Mutating an antibody Fv against phosphinothricin acetyltransferase

Target, a bacterial phosphinothricin acetyltransferase: MSILIRAAKLEDIPVILEINNYEILQTTVNYDIVPKTLEEQENWIHQKENAGFPILVAEINGRVEGFAFYGTFRPKYGYRFTVEHSVYIGPDSRGKGLGRKLMEQLIGIAKEAGYHSMVGGIDSSNLGSLEFHRKLGFREVGRFKEIGHKFDKWLDLIFVQLLLEESN

Starting Fv: VH: EVQLVESGGGLVQPGGSLRLSCAASGFTYNNFYIHWVRQAPGKGLEWVASILMKSGSTSYADSVKGRFTISADTSKNTAYLQMNSLRAEDTAVYYCARTPYRNPWNPVIIFYWGQGTLVTVSS VL: DIQMTQSPSSLSASVGDRVTITCRASQSILDNLAWYQQKPGKAPKLLIYSAFRLKSGVPSRFSGSRSGTDFTLTISSLQPEDFATYYCQQNYSTPYTFGQGTKVEIK

Computed backbone of the complex, before any changes:
Amino acid sequence: MSILIRAAKLEDIPVILEINNYEILQTTVNYDIVPKTLEEQENWIHQKENAGFPILVAEINGRVEGFAFYGTFRPKYGYRFTVEHSVYIGPDSRGKGLGRKLMEQLIGIAKEAGYHSMVGGIDSSNLGSLEFHRKLGFREVGRFKEIGHKFDKWLDLIFVQLLLEESN
Amino acid sequence: EVQLVESGGGLVQPGGSLRLSCAASGFTYNNFYIHWVRQAPGKGLEWVASILMKSGSTSYADSVKGRFTISADTSKNTAYLQMNSLRAEDTAVYYCARTPYRNPWNPVIIFYWGQGTLVTVSS
Amino acid sequence: DIQMTQSPSSLSASVGDRVTITCRASQSILDNLAWYQQKPGKAPKLLIYSAFRLKSGVPSRFSGSRSGTDFTLTISSLQPEDFATYYCQQNYSTPYTFGQGTKVEIK
Repeated sequence: MSILIRAAKLEDIPVILEINNYEILQTTVNYDIVPKTLEEQENWIHQKENAGFPILVAEINGRVEGFAFYGTFRPKYGYRFTVEHSVYIGPDSRGKGLGRKLMEQLIGIAKEAGYHSMVGGIDSSNLGSLEFHRKLGFREVGRFKEIGHKFDKWLDLIFVQLLLEESN
Repeated sequence: EVQLVESGGGLVQPGGSLRLSCAASGFTYNNFYIHWVRQAPGKGLEWVASILMKSGSTSYADSVKGRFTISADTSKNTAYLQMNSLRAEDTAVYYCARTPYRNPWNPVIIFYWGQGTLVTVSS
Repeated sequence: DIQMTQSPSSLSASVGDRVTITCRASQSILDNLAWYQQKPGKAPKLLIYSAFRLKSGVPSRFSGSRSGTDFTLTISSLQPEDFATYYCQQNYSTPYTFGQGTKVEIK
């Protein structure tokens, strides 16, 4: 099994779209409810590139099976050293170490770019993601009760945080 | 380890041309800026040009606009500086430099520098 | 263009001295200023970014501060390896301009 982490390319957009829309339609990993079009996903990658934010993909044996990225936490100057991340693994590829490899690289990029803090929102029922983030050094910093609504249910969102420290 | 290697420097007559290359290696992410910064003998640092490797977006100092062109080959992680209509005042060590990733509030923070390549413009 | 006025152009100091170098921007650049150290025959090395953030591996005797458009690099106790030329650079907008440099020499 050969795992490669690299920057996303335009040819990755159809598979990124498939992974993203699976989560939008089938899970509470993503609180969106309307699936994206190919054009919307293409615009998303251009927007991230224009803003200079990374999008990473994970390949297994040459096939893209996951992606991760970060962006602005909040658009106010005082938050300029904080980013919010997301990581997505295709349903058939979970448990193979892709998420850890993606996040280790993404964390490294954020540190190199001079960020101080990385946050993420995780649905409270996603115990696997919570434990995954804990093992990476994130800690739970808050719980928002009934802040989301999907599949006719109110959803609790847990925020996790990693303080980024420079090497040495 | 991040490495930047410049090449293409040398001696050229006024009005001549040279092309400098900057090859980047050791990066885990390939969407980054390459900058050219020059230093005339005994003088300070002067920013010359920048390119965002993936989009091809460029910017130039006024002192070189219309004469210098920066370009990129993203498949090779290499940037080029085409220098035309060279003048004696273009004599300098030319450094290639990299911004690892653009912070939205700090768009150019030069963390990594190459070793420099000398360009001499003389009759 | 944003002019960066750096002072002094040179200074002489002894090991252990507190050294202060200033840089003034001709307009507001927020915290968009970096400090570099350059030794003869070498490329510049980043010390401080975002006016106050210490680059990884740089000794804590180096610090940066800002008051409006005035920026300061401080070396709290000068060491033998700190004799070099120091440059500020604004990275707010093109053309990205450097200060003229400050040569720190042994007394």

The starting Fv covered a site running from target E49–L56, across Y77, R80 and F81, to Q105–Y115. VH met the first and last stretches, while VL lay mainly against the middle one. Binder residues are marked VH or VL and numbered sequentially along each chain; unmarked residues are the target's. All structures and outcomes here are computed predictions, and none comes from an assay. Each design was made from, and compared with, the best so far, called the incumbent.

1. VH Y29K with VL D31E made the modelled interface deteriorate. VH Y29 had rested on A7, P54, L56 and I109 and hydrogen-bonded to the F53 backbone, while VL D31 formed a salt bridge with R80. Lysine probably suits that hydrophobic patch poorly, and glutamate keeps the charge but changes the reach. No reliable pose emerged to separate these effects.

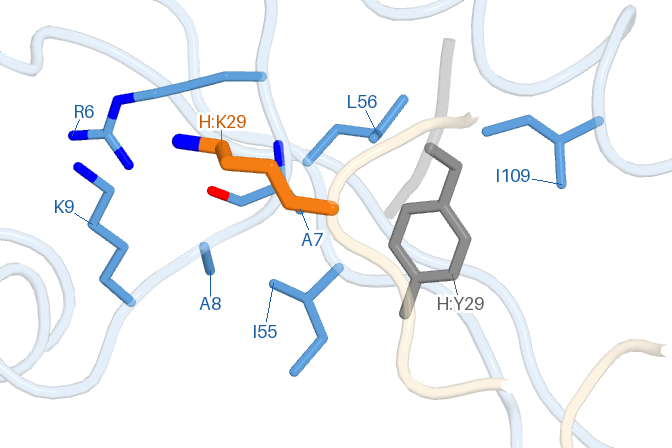
VH Y29K, overlaid on the earlier pose near A7, L56 and I109, with the old side chain gray, the new one orange and target residues blue. These views use one predicted model apiece and draw its polar contacts as dashes; the description keeps to bonds found in a majority of the models.

2. With VH Y29L and VH Y101R, the modelled interface deteriorated. VH Y101 had lain against G52, A113 and Y115, so two contacting aromatic rings went at once. Leucine is hydrophobic but lacks tyrosine's flat face and hydroxyl, and arginine brings charge to a largely nonpolar spot. Either could have mattered, as the pose was uncertain.

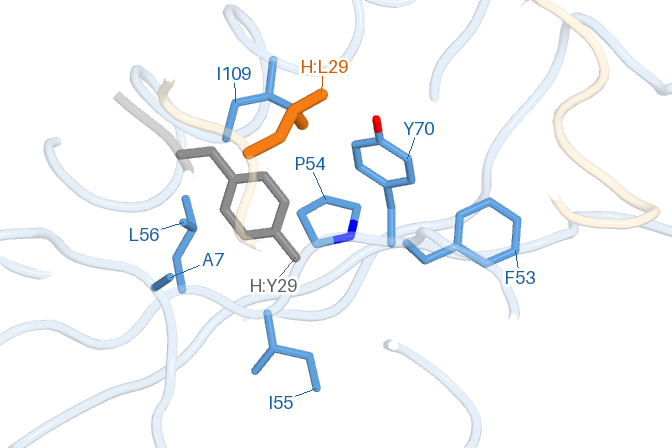
VH Y29L, overlaid on the earlier pose near P54, L56 and I109.

3. VL S50E and VL S56T together gave a poorer modelled interface. VL S50 had touched F81, and VL S56 had met E166, including through a backbone hydrogen bond. Threonine could in principle keep that bond, whereas glutamate beside a phenyl ring seems less comfortable. Without a dependable pose, that remained a guess.

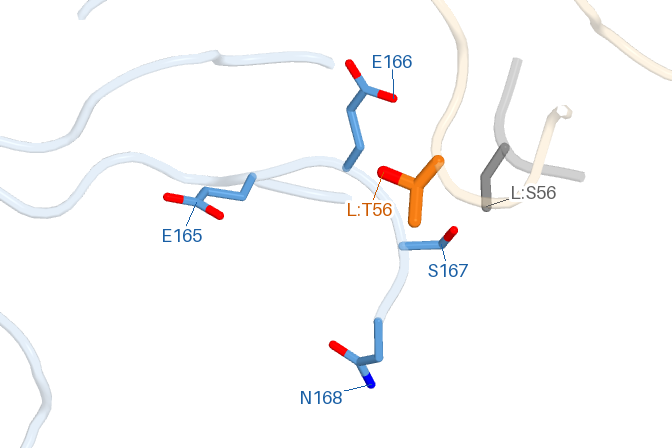
VL S56T beside E165, E166 and S167.

4. VH N103S left the modelled interface about the same. The CDR-H3 asparagine had only grazed R80 and Y115; in a shifted pose, serine touched A51 and hydrogen-bonded to its backbone. VH N106 gained G52 and F53, but VH Y101 traded A113 and Y115 for A51, and VH W105 left Y77. Gains and losses apparently cancelled, and the starting Fv stayed the incumbent.

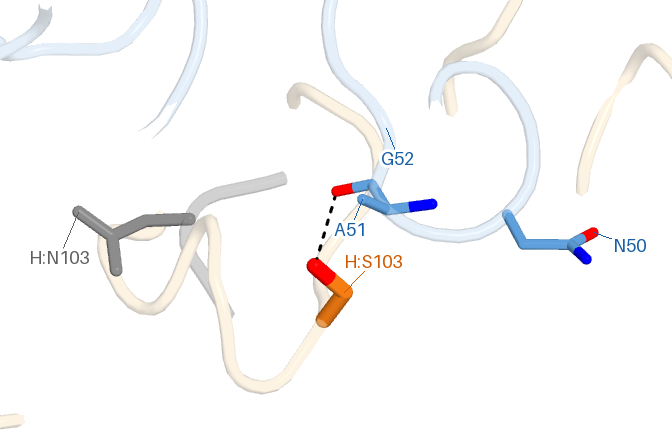
VH N103S near N50, A51 and G52, with the old binder overlaid on the new pose.

5. After VH Y101T and VL R53V, the modelled interface deteriorated. VL R53 had leaned on F81 and hydrogen-bonded to the G114 backbone. Valine's side chain cannot make that bond, and threonine is probably too short to span G52, A113 and Y115 as VH Y101 had. The new contacts could not be placed with confidence.

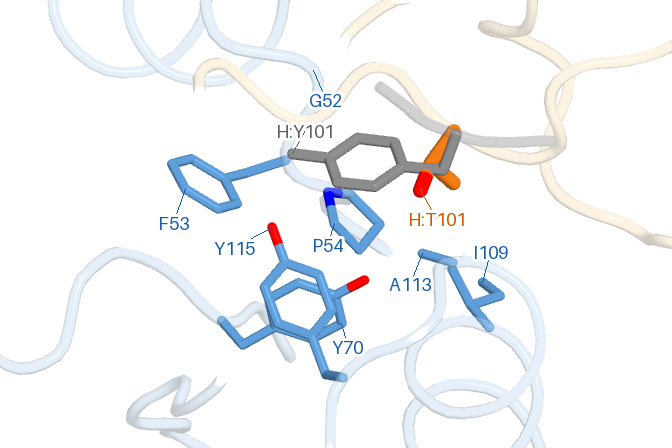
VH Y101T near G52, A113 and Y115.

6. VH F111A with VL L30I improved the modelled interface, and this design became the incumbent. VH F111 had pressed on E112 and A113, where alanine made no lasting contact; VL I30 kept leucine's contact with Y77. VH Y101 gained I109 and E112, and VH R102 reached G52, although VH K54 lost its salt bridge with E49 and VH Y29 its bond to F53. Removing the ring may have let CDR-H3 settle differently, but neither mutation was tested alone.

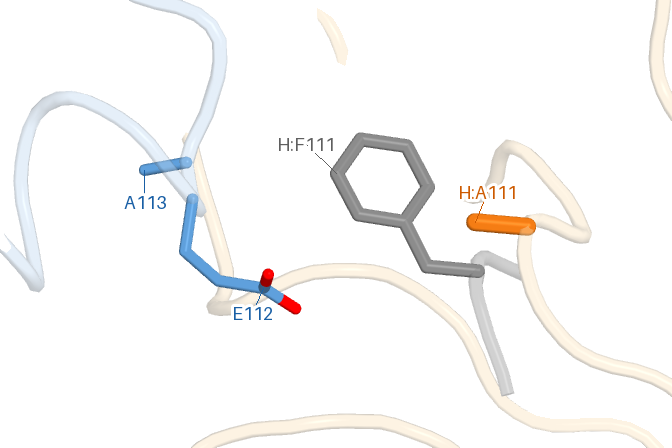
VH F111A beside E112 and A113.

7. VH K54R plus VH N103I caused the modelled interface to deteriorate sharply. In the incumbent, VH K54 only brushed E49, but VH N103 now hydrogen-bonded to Y115 and the A113 backbone. Isoleucine's branched, nonpolar side chain might fit that polar niche badly. No trustworthy pose resulted, and the arginine may share the responsibility.

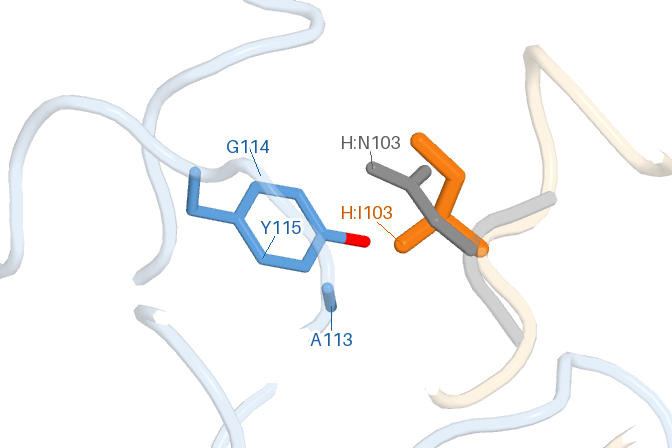
VH N103I beside A113, G114 and Y115.

8. With VH S55D and VH N103S, the modelled interface improved greatly, giving a new incumbent. VH position 55, in CDR-H2, made no steady contact before or after. VH S103 still touched Y115 but gave up asparagine's hydrogen bonds, so these were evidently dispensable. VH Y29 left P54 for R6, L56 and a hydrogen bond to Q105, while VH Y101 lost E112 and VH W105 lost Y77. The reseated VH Y29 may explain the gain. Serine alone had been neutral in design 4, but on another background, so the credit could not be assigned.

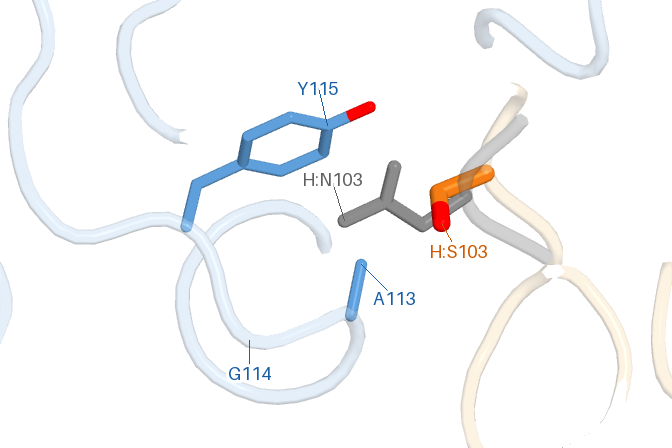
VH N103S beside A113, G114 and Y115.

9. VH P100A and VL R53V brought a large deterioration in the modelled interface. VH P100 had sat against E112 and A113; alanine, which also stiffens a loop less, scarcely reached E112. VL V53 kept F81 but lost arginine's bond to the G114 backbone and its salt bridge with E165. VH Y29 also slid back to P54, away from R6, L56 and Q105. Any of these losses could have contributed.

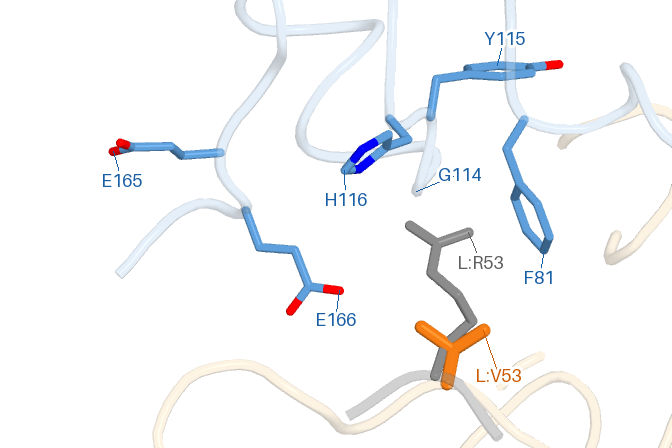
VL R53V near F81, G114 and E165.

10. On making VH K54Y, the modelled interface deteriorated markedly. Lysine had hardly met E49, whereas tyrosine packed against it and formed a hydrogen bond. Yet VH Y29 again exchanged R6, L56 and Q105 for P54. A local gain seems to have cost a more valuable arrangement elsewhere.

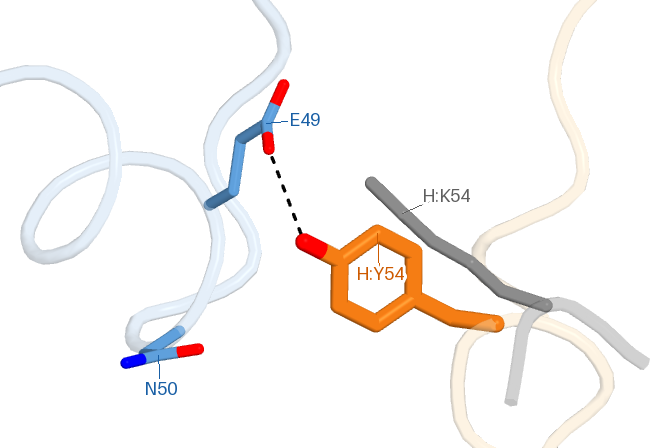
VH K54Y beside E49 and N50.

11. VH V108G improved the modelled interface and was carried into the new incumbent. Neither valine nor glycine at this CDR-H3 position held a steady target contact. VH N31 gained a hydrogen bond to the G52 backbone, while VH P100 lost E112 and VL F52 lost F81. Glycine's backbone freedom may have eased the loop's fit, but the contacts alone did not explain the result.

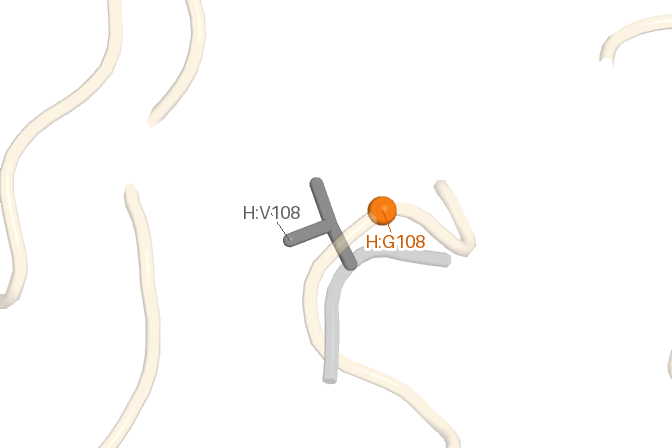
VH V108G, with no target residue near enough to be drawn.

12. The pair VH R102Q and VH W105Y produced a much poorer modelled interface. VH R102 had hydrogen-bonded to the backbones of E49 and N50, whereas glutamine merely skimmed G52 and A113. VH W105 had spread across R80, F81, G114 and Y115 and bonded to the R80 backbone; the smaller tyrosine met only Y77 and R80. VH Y29 lost L56 and Q105 as well. Both mutations shed contacts, so both plausibly hurt.

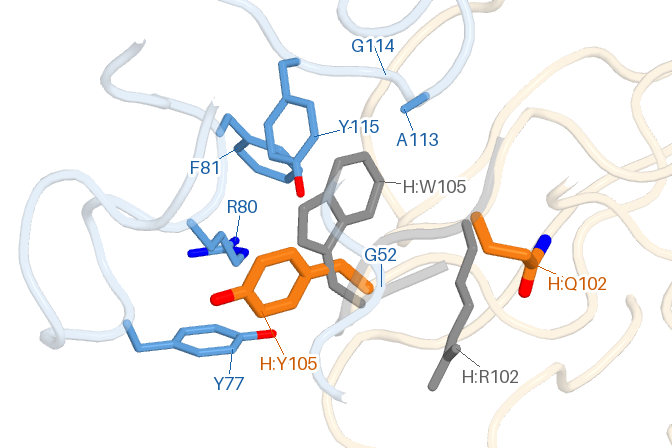
VH W105Y and VH R102Q near G52, Y77, R80, F81 and Y115.

13. VH R102E made the modelled interface deteriorate severely. Arginine's bonds to the E49 and N50 backbones probably used carbonyls exposed at a helix end, a setting that favors positive charge. Glutamate cannot donate such bonds and may be repelled by E49. No convincing pose was found, but this single mutation showed that the position mattered.

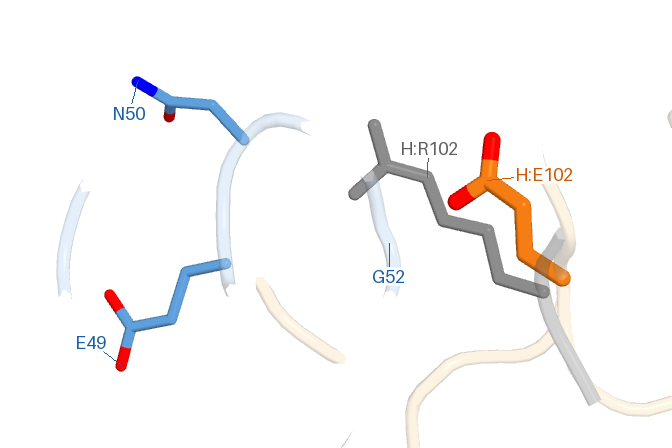
VH R102E near E49, N50 and G52.

14. With VH Y29F and VH Y112L, the modelled interface deteriorated steeply. VH Y29 had hydrogen-bonded to Q105 and VH Y112 to E112, each also packing against its partner. Both replacements remove a hydroxyl, and leucine removes a ring too. Those bonds may have been important, though the pose was too uncertain to say which.

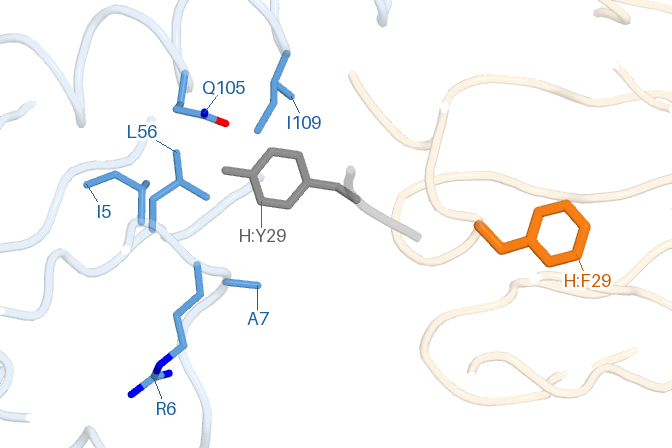
VH Y29F, overlaid on the earlier pose near R6, L56, Q105 and I109.

Design 11 was the best overall, with a confidently predicted interface that improved greatly on the start. It carried VH S55D, VH N103S, VH V108G, VH F111A and VL L30I.

Final Fv: VH: EVQLVESGGGLVQPGGSLRLSCAASGFTYNNFYIHWVRQAPGKGLEWVASILMKDGSTSYADSVKGRFTISADTSKNTAYLQMNSLRAEDTAVYYCARTPYRSPWNPGIIAYWGQGTLVTVSS VL: DIQMTQSPSSLSASVGDRVTITCRASQSIIDNLAWYQQKPGKAPKLLIYSAFRLKSGVPSRFSGSRSGTDFTLTISSLQPEDFATYYCQQNYSTPYTFGQGTKVEIK

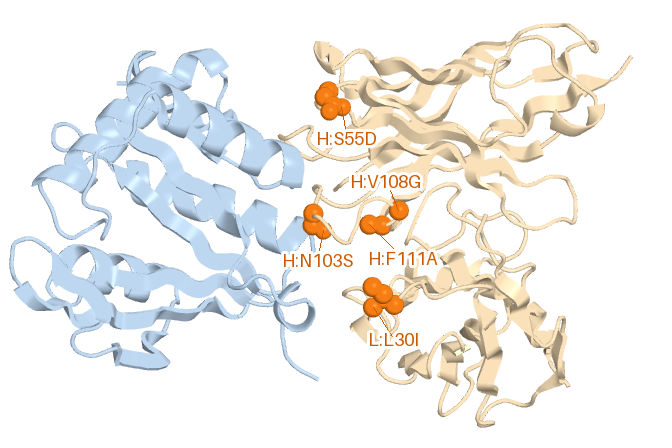
The final complex, with the target pale blue, the binder pale orange and side chains that differ from the start as orange spheres.

For this target, the predictions favor a long, positive hydrogen-bond donor at VH R102 facing the E49 and N50 backbones, and a tyrosine at VH Y29 covering L56 and I109 while bonding to Q105. They also favor broad rings at VH Y101, over P54, I109 and A113, and VH W105, over R80, F81 and Y115, with VH P100 against A113. Charged target residues were met by complementary partners: VH R98 and VH Y112 at E112, VL D31 at R80, and VL R53 at E165. Apart from VH R102, support for these choices came from contacts and paired mutations, so it is less direct.

Small residues were favored at VH positions 103, 108 and 111, although only the glycine helped in isolation. The predictions argue against an acid at VH position 102, against trimming the contacting aromatics, and against bulk at VH position 54 that gains E49 while drawing VH Y29 away from L56 and Q105.